The binder, an antibody Fv, covers a mostly helical face of acylphosphatase from Sphingomonadales. On this face an exposed tryptophan and a pair of arginines line one helix, while its neighbor contributes a leucine, a lysine and a glutamate.

Target sequence: MVTQRILVSGRVQGVGFRDWVVRTAQRSGLTGWVRNVKDGRVEILVSGEDETVAKLVEGCHEGSPLARVEHVEAFSAEGEKQAKGFTKRFTA

Starting Fv: VH: EVKLQESGGGLVQPGGSLKLSCATSGFTIRYYNMYWVRQTPEKRLEWVAYILLVLGLPYYPDTVKGRFTISRDNAKNTLYLQMSRLKSEDTAMYYCARADLFIAIDYWGQGTTVTVSS VL: DIVLTQSPSSLSASLGDTITITCHASQNVNDYLSWYQQKPGNIPKLLIYKASTLYTGVPSRFSGSGSGTGFTLTISSLQPEDIATYYCQQDPGPTSTFGGGTKLEIK

Structure prediction before any mutation:
């Protein structure tokens, strides 16, 4: 069980990327949230099995079909509040 | 045009192994959840494996976990099911199927029959 | 495991009738429930996903409703081509299950 914060840069807003994250996380048993950031990035907080979280980080390099991902940064976020399920949050 | 075609079914003794293949065309399997769903002689539908789009993580019900392995070759647009330690209750028509992340299973293959008999 | 219980297991109805088929989930599946039609000798085909959304090309006489644990497929103005077995499927992830099926015959 690990918790990570992921920041995704590129053409990642308005292209179905957050919806892709939500359903992918739900189908893989991950919890957390995803939101747009005003600087144009997408931010993800995710908790789950180590390998599954790592695969999500790798998958974010592709994302949804219309996304054009340029950079993915992942940080340890242990101690963050654990979410129930996986949802979108308001833009920050 | 979306097409899925299974192959590799047949008659096998209990304890035996088979590898099923599903050739696909008209879409890129990496961007879809890909399933193996079987239909028993009693006409019940049972999910037996899926592989999660992009991430490639496999999932199985307890009834086949440890005996079946789903895999995909994205370059060949081909899905596989390796079945081991087969039992009589594994006798079924095995369908390859695809599901969009947000829809359900929208395309099914024609199926390949697996018969496990002593 | 989430068990889906379909009712009835079979039914017989007349052309032009409206019928309902129910699917009960042993746990909350939100709206991640779909309905499939399998005509005799054919492969299954998708009718409804996300509880109530009609799949492309499906006649509007098919409709779905429900959320959580209780779901209904309604078929109005029954046609001869509606002779089939109907299955529900839940798929909130990471697991999936199907209902036992409902065999529909038309008198």
């Amino acid at each position: 069980m690990v918790t990570q914060r992921i920041l995704v840069s590129g053409r990642v807003q308005g292209v179905g990327f957050r919806d892709w994250v939500v359903r992918t996380a739900q189908r893989s048993g991950l919890t957390g949230w995803v939101r747009n950031v005003k600087d144009g990035r997408v931010e993800i907080l995710v908790s789950g099995e180590d390998e599954t979280v790592a695969k999500l980080v790798e998958g974010c390099h592709e994302g949804s079909p219309l996304a054009r991902v340029e950079h993915v940064e992942a940080f340890s976020a242990e101690g963050e509040k654990q979410a129930k399920g996986f949802t979108k949050r308001f833009t920050a | 045009e979306v097409k899925l075609q299974e192959s590799g079914g047949g008659l096998v003794q209990p304890g035996g192994s088979l590898k099923l293949s599903c050739a696909t065309s008209g879409f890129t399997i990496r961007y879809y959840n890909m399933y193996w769903v079987r239909q028993t002689p009693e006409k019940r539908l049972e999910w037996v494996a899926y592989i999660l789009l992009v991430l490639g993580l496999p999932y199985y019900p307890d009834t086949v976990k440890g005996r079946f392995t789903i895999s995909r070759d994205n370059a060949k647009n081909t899905l596989y099911l390796q079945m081991s330690r087969l039992k009589s209750e594994d006798t079924a028509m095995y369908y390859c199927a695809r599901a969009d992340l947000f829809i359900a299973i929208d395309y099914w293959g024609q199926g390949t029959t697996v018969t496990v008999s002593s | 495991d989430i068990v889906l219980t379909q009712s009835p297991s079979s039914l017989s109805a007349s052309l032009g009738d409206t019928i309902t088929i129910t699917c009960h989930a042993s746990q909350n599946v939100n709206d991640y429930l779909s309905w499939y039609q399998q005509k005799p000798g054919n492969i299954p085909k998708l009718l409804i996903y996300k509880a109530s959304t009609l799949y492309t090309g499906v006649p509007s006489r098919f409709s779905g409703s429900g959320s959580g644990t209780g779901f209904t497929l309604t078929i109005s103005s029954l046609q001869p081509e509606d002779i089939a077995t109907y299955y529900c499927q839940q798929d909130p992830g990471p697991t999936s299950t199907f209902g036992g099926g409902t065999k529909l015959e038309i008198k």

The structures here are computed, and every verdict on binding is a prediction drawn from a modeled interface, not a measurement. Binder residues carry HC or LC for heavy or light chain, numbered sequentially along each; residues without a prefix are the target's. The starting design is the first lead.

## Step 1: HC 59 and 101, LC 91

HC Tyr59Ile and HC Leu101Ala replace residues resting on Ser28 and on Trp20 and Arg23, respectively. LC Asp91Tyr removes a salt bridge to Arg27 from a residue whose backbone hydrogen-bonds to Arg23. The variant comes out far behind in the prediction and cannot be placed reliably. Losing an acid beside the arginines may matter, but the three mutations cannot be separated.

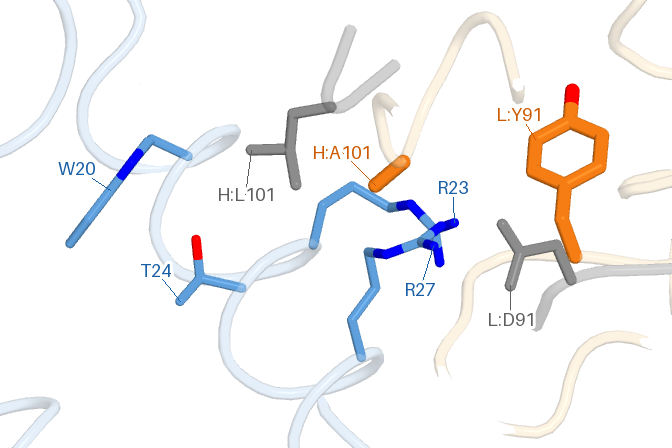
HC Leu101Ala and LC Asp91Tyr, laid onto the earlier pose near Trp20, Arg23 and Arg27, with old side chains gray, new ones orange and target residues blue. Dashes in these pictures mark polar contacts in a single prediction; the discussion ignores those that don't recur across predictions.

## Step 2: HC 57 and 101, LC 94

HC Leu57Thr changes a contact with Thr52 and Lys55, HC Leu101Ile one with Trp20 and Arg23, and LC Pro94Ser one with Gly29. Together they are predicted to be severely damaging. No dependable pose emerges, so contacts offer no explanation.

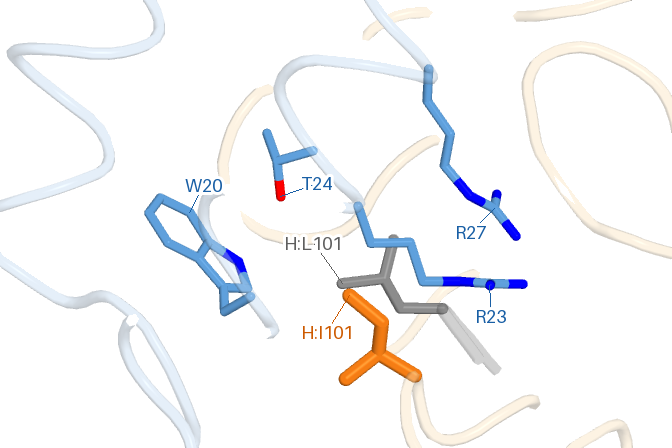
HC Leu101Ile near Trp20, Arg23 and Arg27.

## Step 3: LC 94

LC Pro94Gln replaces the CDR-L3 proline lying against Gly29. It is predicted to boost binding and becomes the current lead. The glutamine touches Ser28 as well as Gly29, LC Asp91 adds a salt bridge to Arg23, and HC Tyr50 and the LC Gly93 backbone gain hydrogen bonds to Arg27. Releasing the proline's constraint may let the loop settle around the arginines.

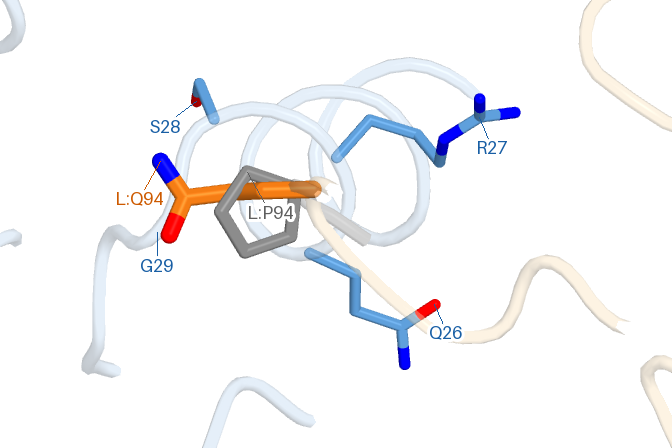
LC Pro94Gln beside Arg27, Ser28 and Gly29.

## Step 4: LC 32

LC Tyr32Asn removes a ring that leans on Arg23 and hydrogen-bonds to Gln26. The variant falls behind in the prediction. Asparagine seems too short to hold either partner, the LC Asp91 backbone loses its bond to Arg23, and LC Lys50 ends up near that arginine's like charge.

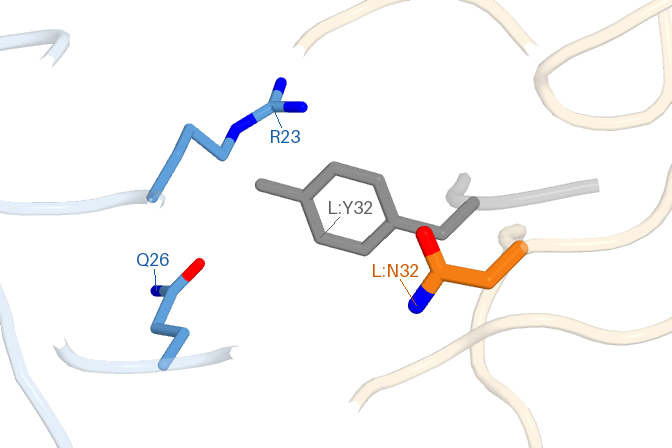
LC Tyr32Asn with Arg23 and Gln26.

## Step 5: HC 30 and 101, LC 92

HC Arg30Ser alters the salt-bridge partner of Glu62, HC Leu101Phe the residue against Trp20 and Arg23, and LC Pro92Asn a backbone hydrogen-bond partner of Arg23. The set is predicted to diminish binding sharply. HC Ser30 and LC Asn92 only graze their partners, HC Phe101 trades Arg23 for Asp19, and the HC Tyr31 bond to Glu62 and HC Tyr35 bond to Arg27 disappear. The cost probably reflects several polar anchors loosening at once.

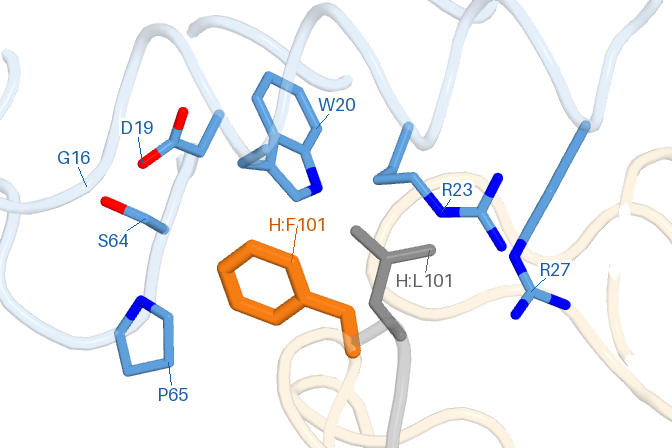
HC Leu101Phe among Asp19, Trp20, Arg23 and Arg27.

## Step 6: HC 55, 58 and 99

HC Leu55Ile reshapes a side chain nestled among Trp20, Thr24, Lys55 and Leu56, while HC Pro58Lys and HC Ala99Glu change residues with no lasting hold on the target. This combination comes out ahead in the prediction, and all three mutations enter the current lead. HC Glu99 forms a salt bridge with Arg27, a plausible but unisolated source of the gain. HC Ile55 gives up Trp20, which HC Leu53 picks up, and HC Lys58 stays clear of the target.

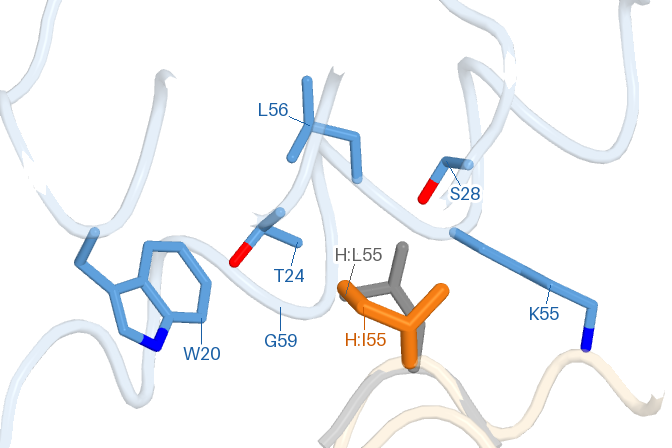
HC Leu55Ile among Trp20, Thr24, Lys55 and Leu56.

## Step 7: LC 94

LC Gln94Thr shortens the side chain touching Ser28 and Gly29. It is predicted to be tolerated, with no real change, so the lead keeps glutamine. Threonine retains only Ser28, suggesting that the Gly29 contact is worth little.

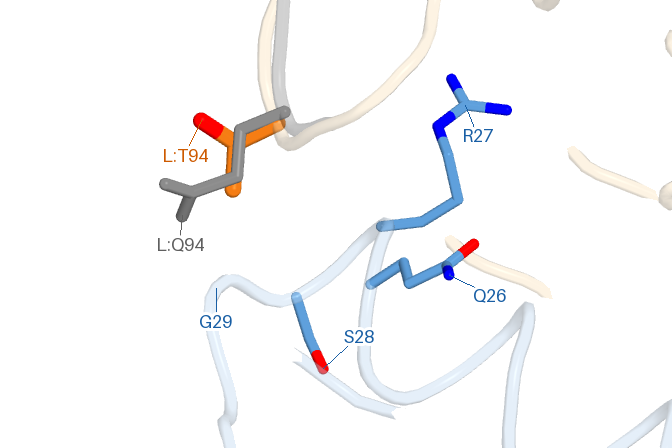
LC Gln94Thr beside Ser28 and Gly29.

## Step 8: HC 50 and 59, LC 93

HC Tyr50Phe, HC Tyr59Val and LC Gly93Leu all change residues that hydrogen-bond to Arg27. The trio is predicted to diminish binding. LC Leu93 keeps its backbone bond and reaches Gln26, but HC Phe50 only brushes Arg27 and HC Val59 lets go. The missing hydroxyls may be responsible, though so may the loss of glycine's flexibility.

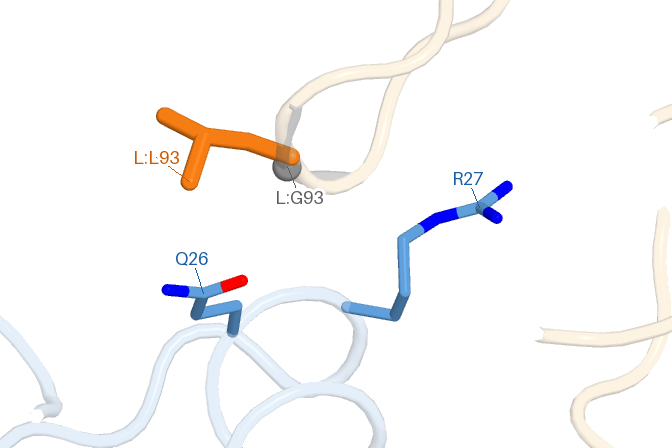
LC Gly93Leu near Gln26 and Arg27.

## Step 9: HC 52

HC Leu52Ile swaps the CDR-H2 leucine against Arg27 and Ser28 for its isomer. The prediction puts it behind the current lead. Isoleucine touches the same residues, and although HC Tyr59 loses its bond to the Arg27 backbone, the contacts explain little. Branching nearer the main chain may fit this spot less well.

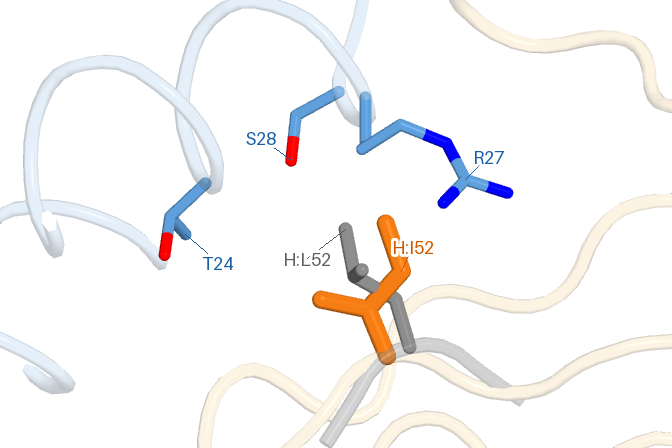
HC Leu52Ile against Arg27 and Ser28.

## Step 10: HC 53, 55 and 59

HC Leu53Trp enlarges a residue on Trp20 and Thr24, HC Ile55Leu restores leucine by Thr24, Lys55 and Leu56, and HC Tyr59Phe removes a hydroxyl bonded to the Arg27 backbone. The result is predicted to be strongly damaging. HC Trp53 loses Thr24, HC Leu55 misses Leu56, and HC Phe59 hardly meets Arg27. The bulky indole may keep CDR-H2 from seating properly.

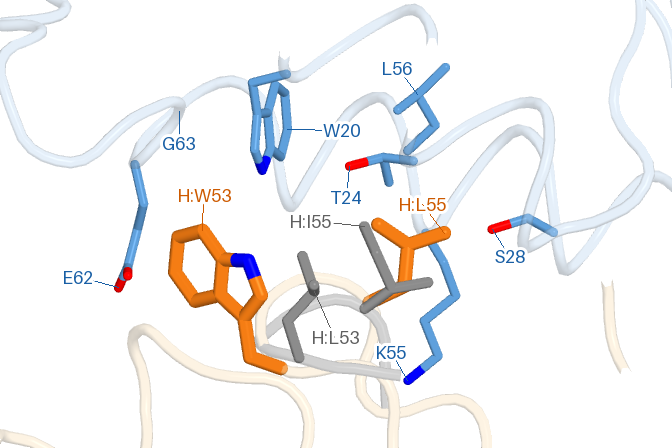
HC Ile55Leu and HC Leu53Trp near Trp20, Thr24, Lys55 and Leu56.

## Step 11: HC 99

HC Glu99Asp shortens the CDR-H3 acid paired with Arg27 by one methylene. It comes out behind in the prediction. The salt bridge survives, so the contacts alone do not account for this; glutamate presumably reaches the arginine with better geometry.

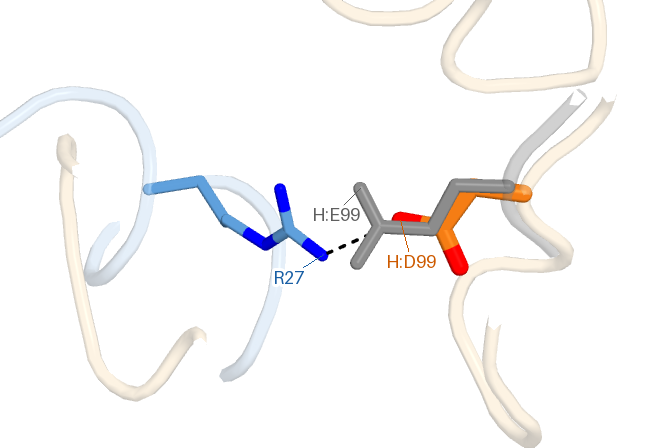
HC Glu99Asp facing Arg27.

## Step 12: HC 53 and 101, LC 32

Acids replace three residues: HC Leu53Asp at Trp20 and Thr24, HC Leu101Asp at Trp20 and Arg23, and LC Tyr32Glu at Arg23 and Gln26. Predicted binding is greatly diminished. Yet HC Asp53 hydrogen-bonds to Trp20 and Thr24, HC Asp101 pairs with Arg27, and LC Glu32 pairs with Arg23, while HC Tyr35 loses its Arg27 bond. The new polar contacts probably cannot repay the lost nonpolar packing and the cost of stripping water from crowded carboxylates.

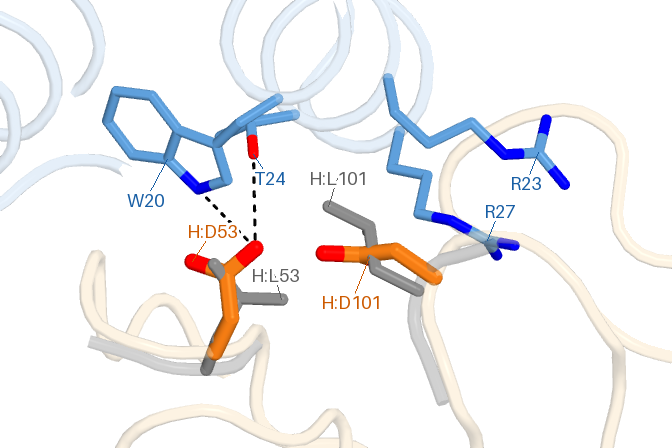
HC Leu101Asp and HC Leu53Asp with Trp20, Arg23, Thr24 and Arg27.

## Step 13: HC 52, 55 and 102

HC Leu52Glu puts a charge against Arg27 and Ser28, HC Ile55Leu changes the contact with Thr24, Lys55 and Leu56, and HC Phe102Leu removes a ring from Asp19 and Trp20. The variant lands far behind in the prediction, with no trustworthy binding mode. Burying a carboxylate at HC 52 is one possible cause.

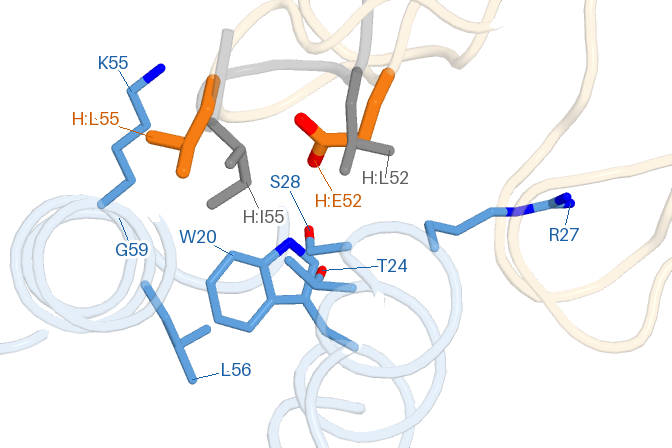
HC Ile55Leu and HC Leu52Glu near Thr24, Arg27, Ser28 and Leu56.

## Step 14: HC 53 and 55, LC 96

HC Leu53Glu changes the residue on Trp20 and Thr24, HC Ile55Leu the one on Thr24, Lys55 and Leu56, and LC Ser96Thr one with no persistent target contact. The set is predicted to be advantageous and is carried forward as the current lead. HC Glu53 hydrogen-bonds to Trp20, HC Leu55 adds Trp20 to its contacts, and LC Thr96 remains off the target. A polar partner and a nonpolar one may suit the indole well together, though no mutation is isolated.

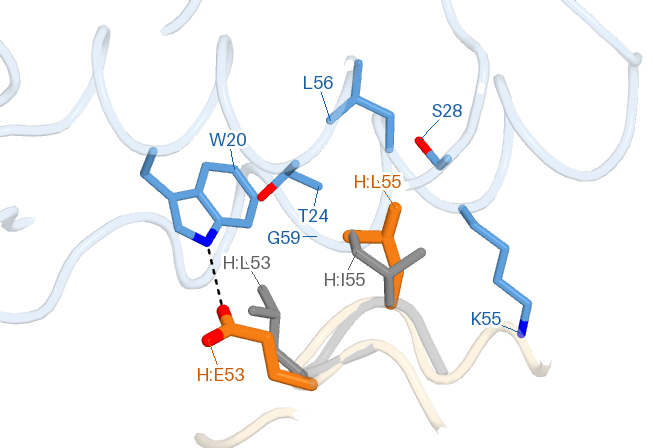
HC Ile55Leu and HC Leu53Glu around Trp20, Thr24, Lys55 and Leu56.

## Step 15: HC 102, LC 30 and 92

HC Phe102Leu alters the contact with Asp19 and Trp20, LC Asn30Glu a residue that does not engage the target, and LC Pro92Tyr one whose backbone bonds to Arg23. They are predicted to be tolerated without gain, and the lead stands. HC Leu102 exchanges Trp20 for Arg23, LC Glu30 skims Gln26, and LC Tyr92 preserves the backbone bond. These positions appear to allow some latitude.

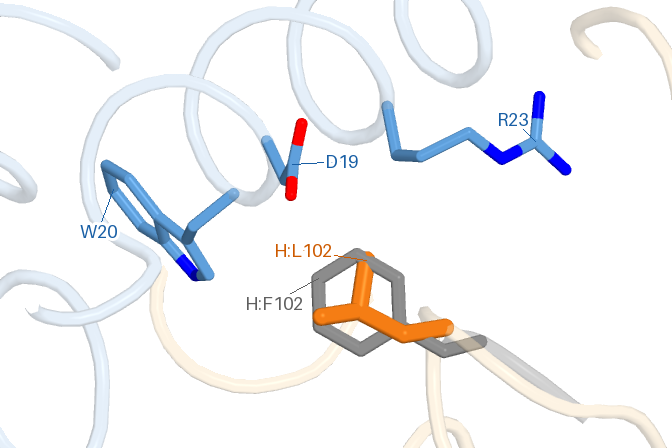
HC Phe102Leu near Asp19, Trp20 and Arg23.

## Step 16: HC 31

HC Tyr31Val removes a CDR-H1 hydrogen bond to Glu62. The prediction leaves it level with the current lead, which keeps tyrosine. Valine scarcely reaches Glu62, so the bond seems dispensable, perhaps because HC Arg30 also pairs with that glutamate.

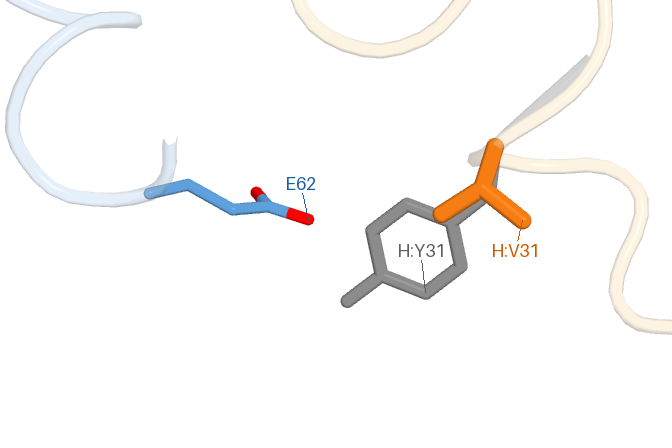
HC Tyr31Val beside Glu62.

## Step 17: HC 52 and 57, LC 91

HC Leu52Trp adds bulk at Arg27 and Ser28, HC Leu57Glu changes a contact with Lys55, and LC Asp91Trp removes the acid bridging Arg23 and Arg27. The combination is predicted to be highly damaging, and its position on the target is uncertain. Crowding around Arg27 and the lost charge are both plausible causes.

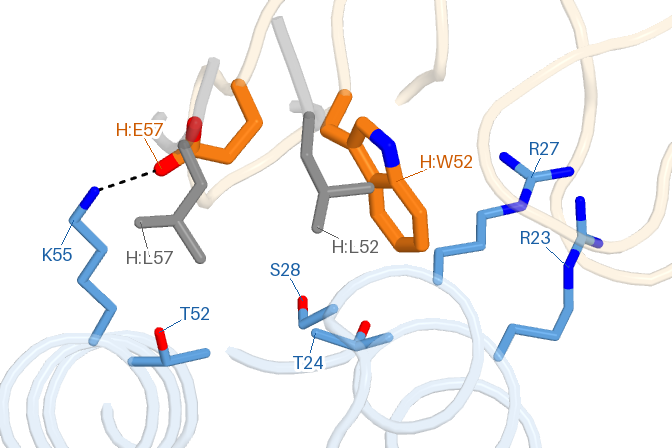
HC Leu52Trp and HC Leu57Glu near Arg27, Ser28, Thr52 and Lys55.

## Step 18: HC 52

HC Leu52Lys replaces the leucine on Arg27 and Ser28 with a basic side chain. On its own it is predicted to diminish binding drastically, leaving no credible pose. A positive charge next to Arg27, where a snug nonpolar group had been, is the likely problem.

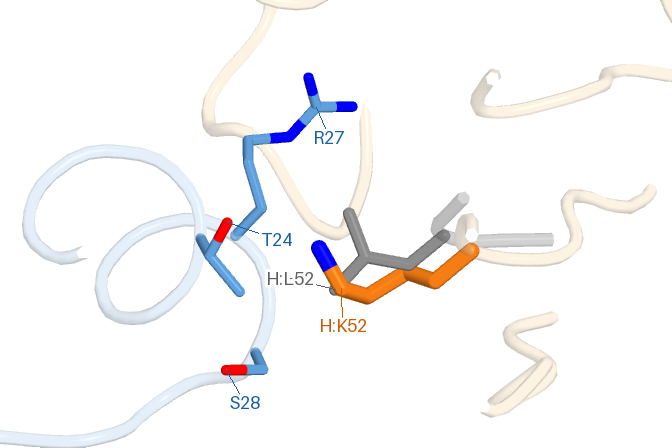
HC Leu52Lys laid onto the earlier pose near Thr24, Arg27 and Ser28.

## The resulting design

The best design is the lead from step 14, which comes out far ahead of the start in the prediction, with a confidently modeled interface. It carries HC Leu53Glu, Pro58Lys and Ala99Glu, and LC Pro94Gln and Ser96Thr.

Final Fv: VH: EVKLQESGGGLVQPGGSLKLSCATSGFTIRYYNMYWVRQTPEKRLEWVAYILEVLGLKYYPDTVKGRFTISRDNAKNTLYLQMSRLKSEDTAMYYCAREDLFIAIDYWGQGTTVTVSS VL: DIVLTQSPSSLSASLGDTITITCHASQNVNDYLSWYQQKPGNIPKLLIYKASTLYTGVPSRFSGSGSGTGFTLTISSLQPEDIATYYCQQDPGQTTTFGGGTKLEIK

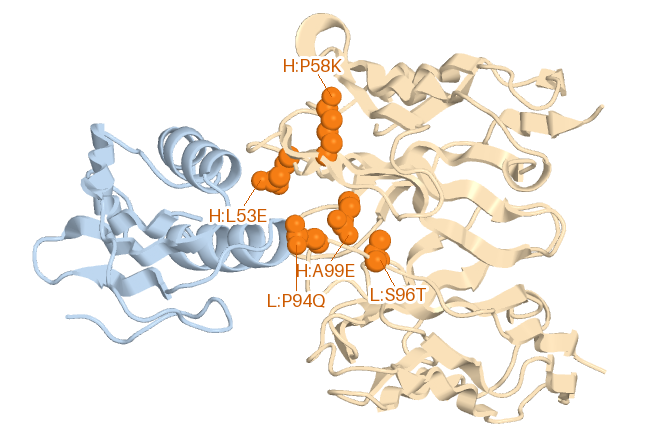
The final complex, with the target pale blue, the binder pale orange and side chains that differ from the start as orange spheres.

## What this surface wants

The predictions favor an interface centered on Arg23 and Arg27. LC Asp91 pairs with both, and HC 99 serves Arg27 better as glutamate than as aspartate. Uncharged residues surround these pairs: LC Tyr32 at Arg23 and Gln26, HC Tyr35 and Tyr50 at Arg27, and above all HC Leu52, where even isoleucine loses ground. LC 94 does better as glutamine or threonine than as proline.

Around Trp20, the favored arrangement is HC Glu53 as a hydrogen-bond partner, with HC Leu55 reaching across to Thr24, Lys55 and Leu56. HC Arg30 holds Glu62, while HC 31 and apparently HC 102 accept smaller nonpolar residues.

The predictions argue against charge or bulk at HC 52, shrinking LC Tyr32, and trading several packing residues for acids at once. Every variant that replaced HC Leu101 or LC Asp91 also fared much worse, though always alongside other mutations, so keeping both is the cautious choice.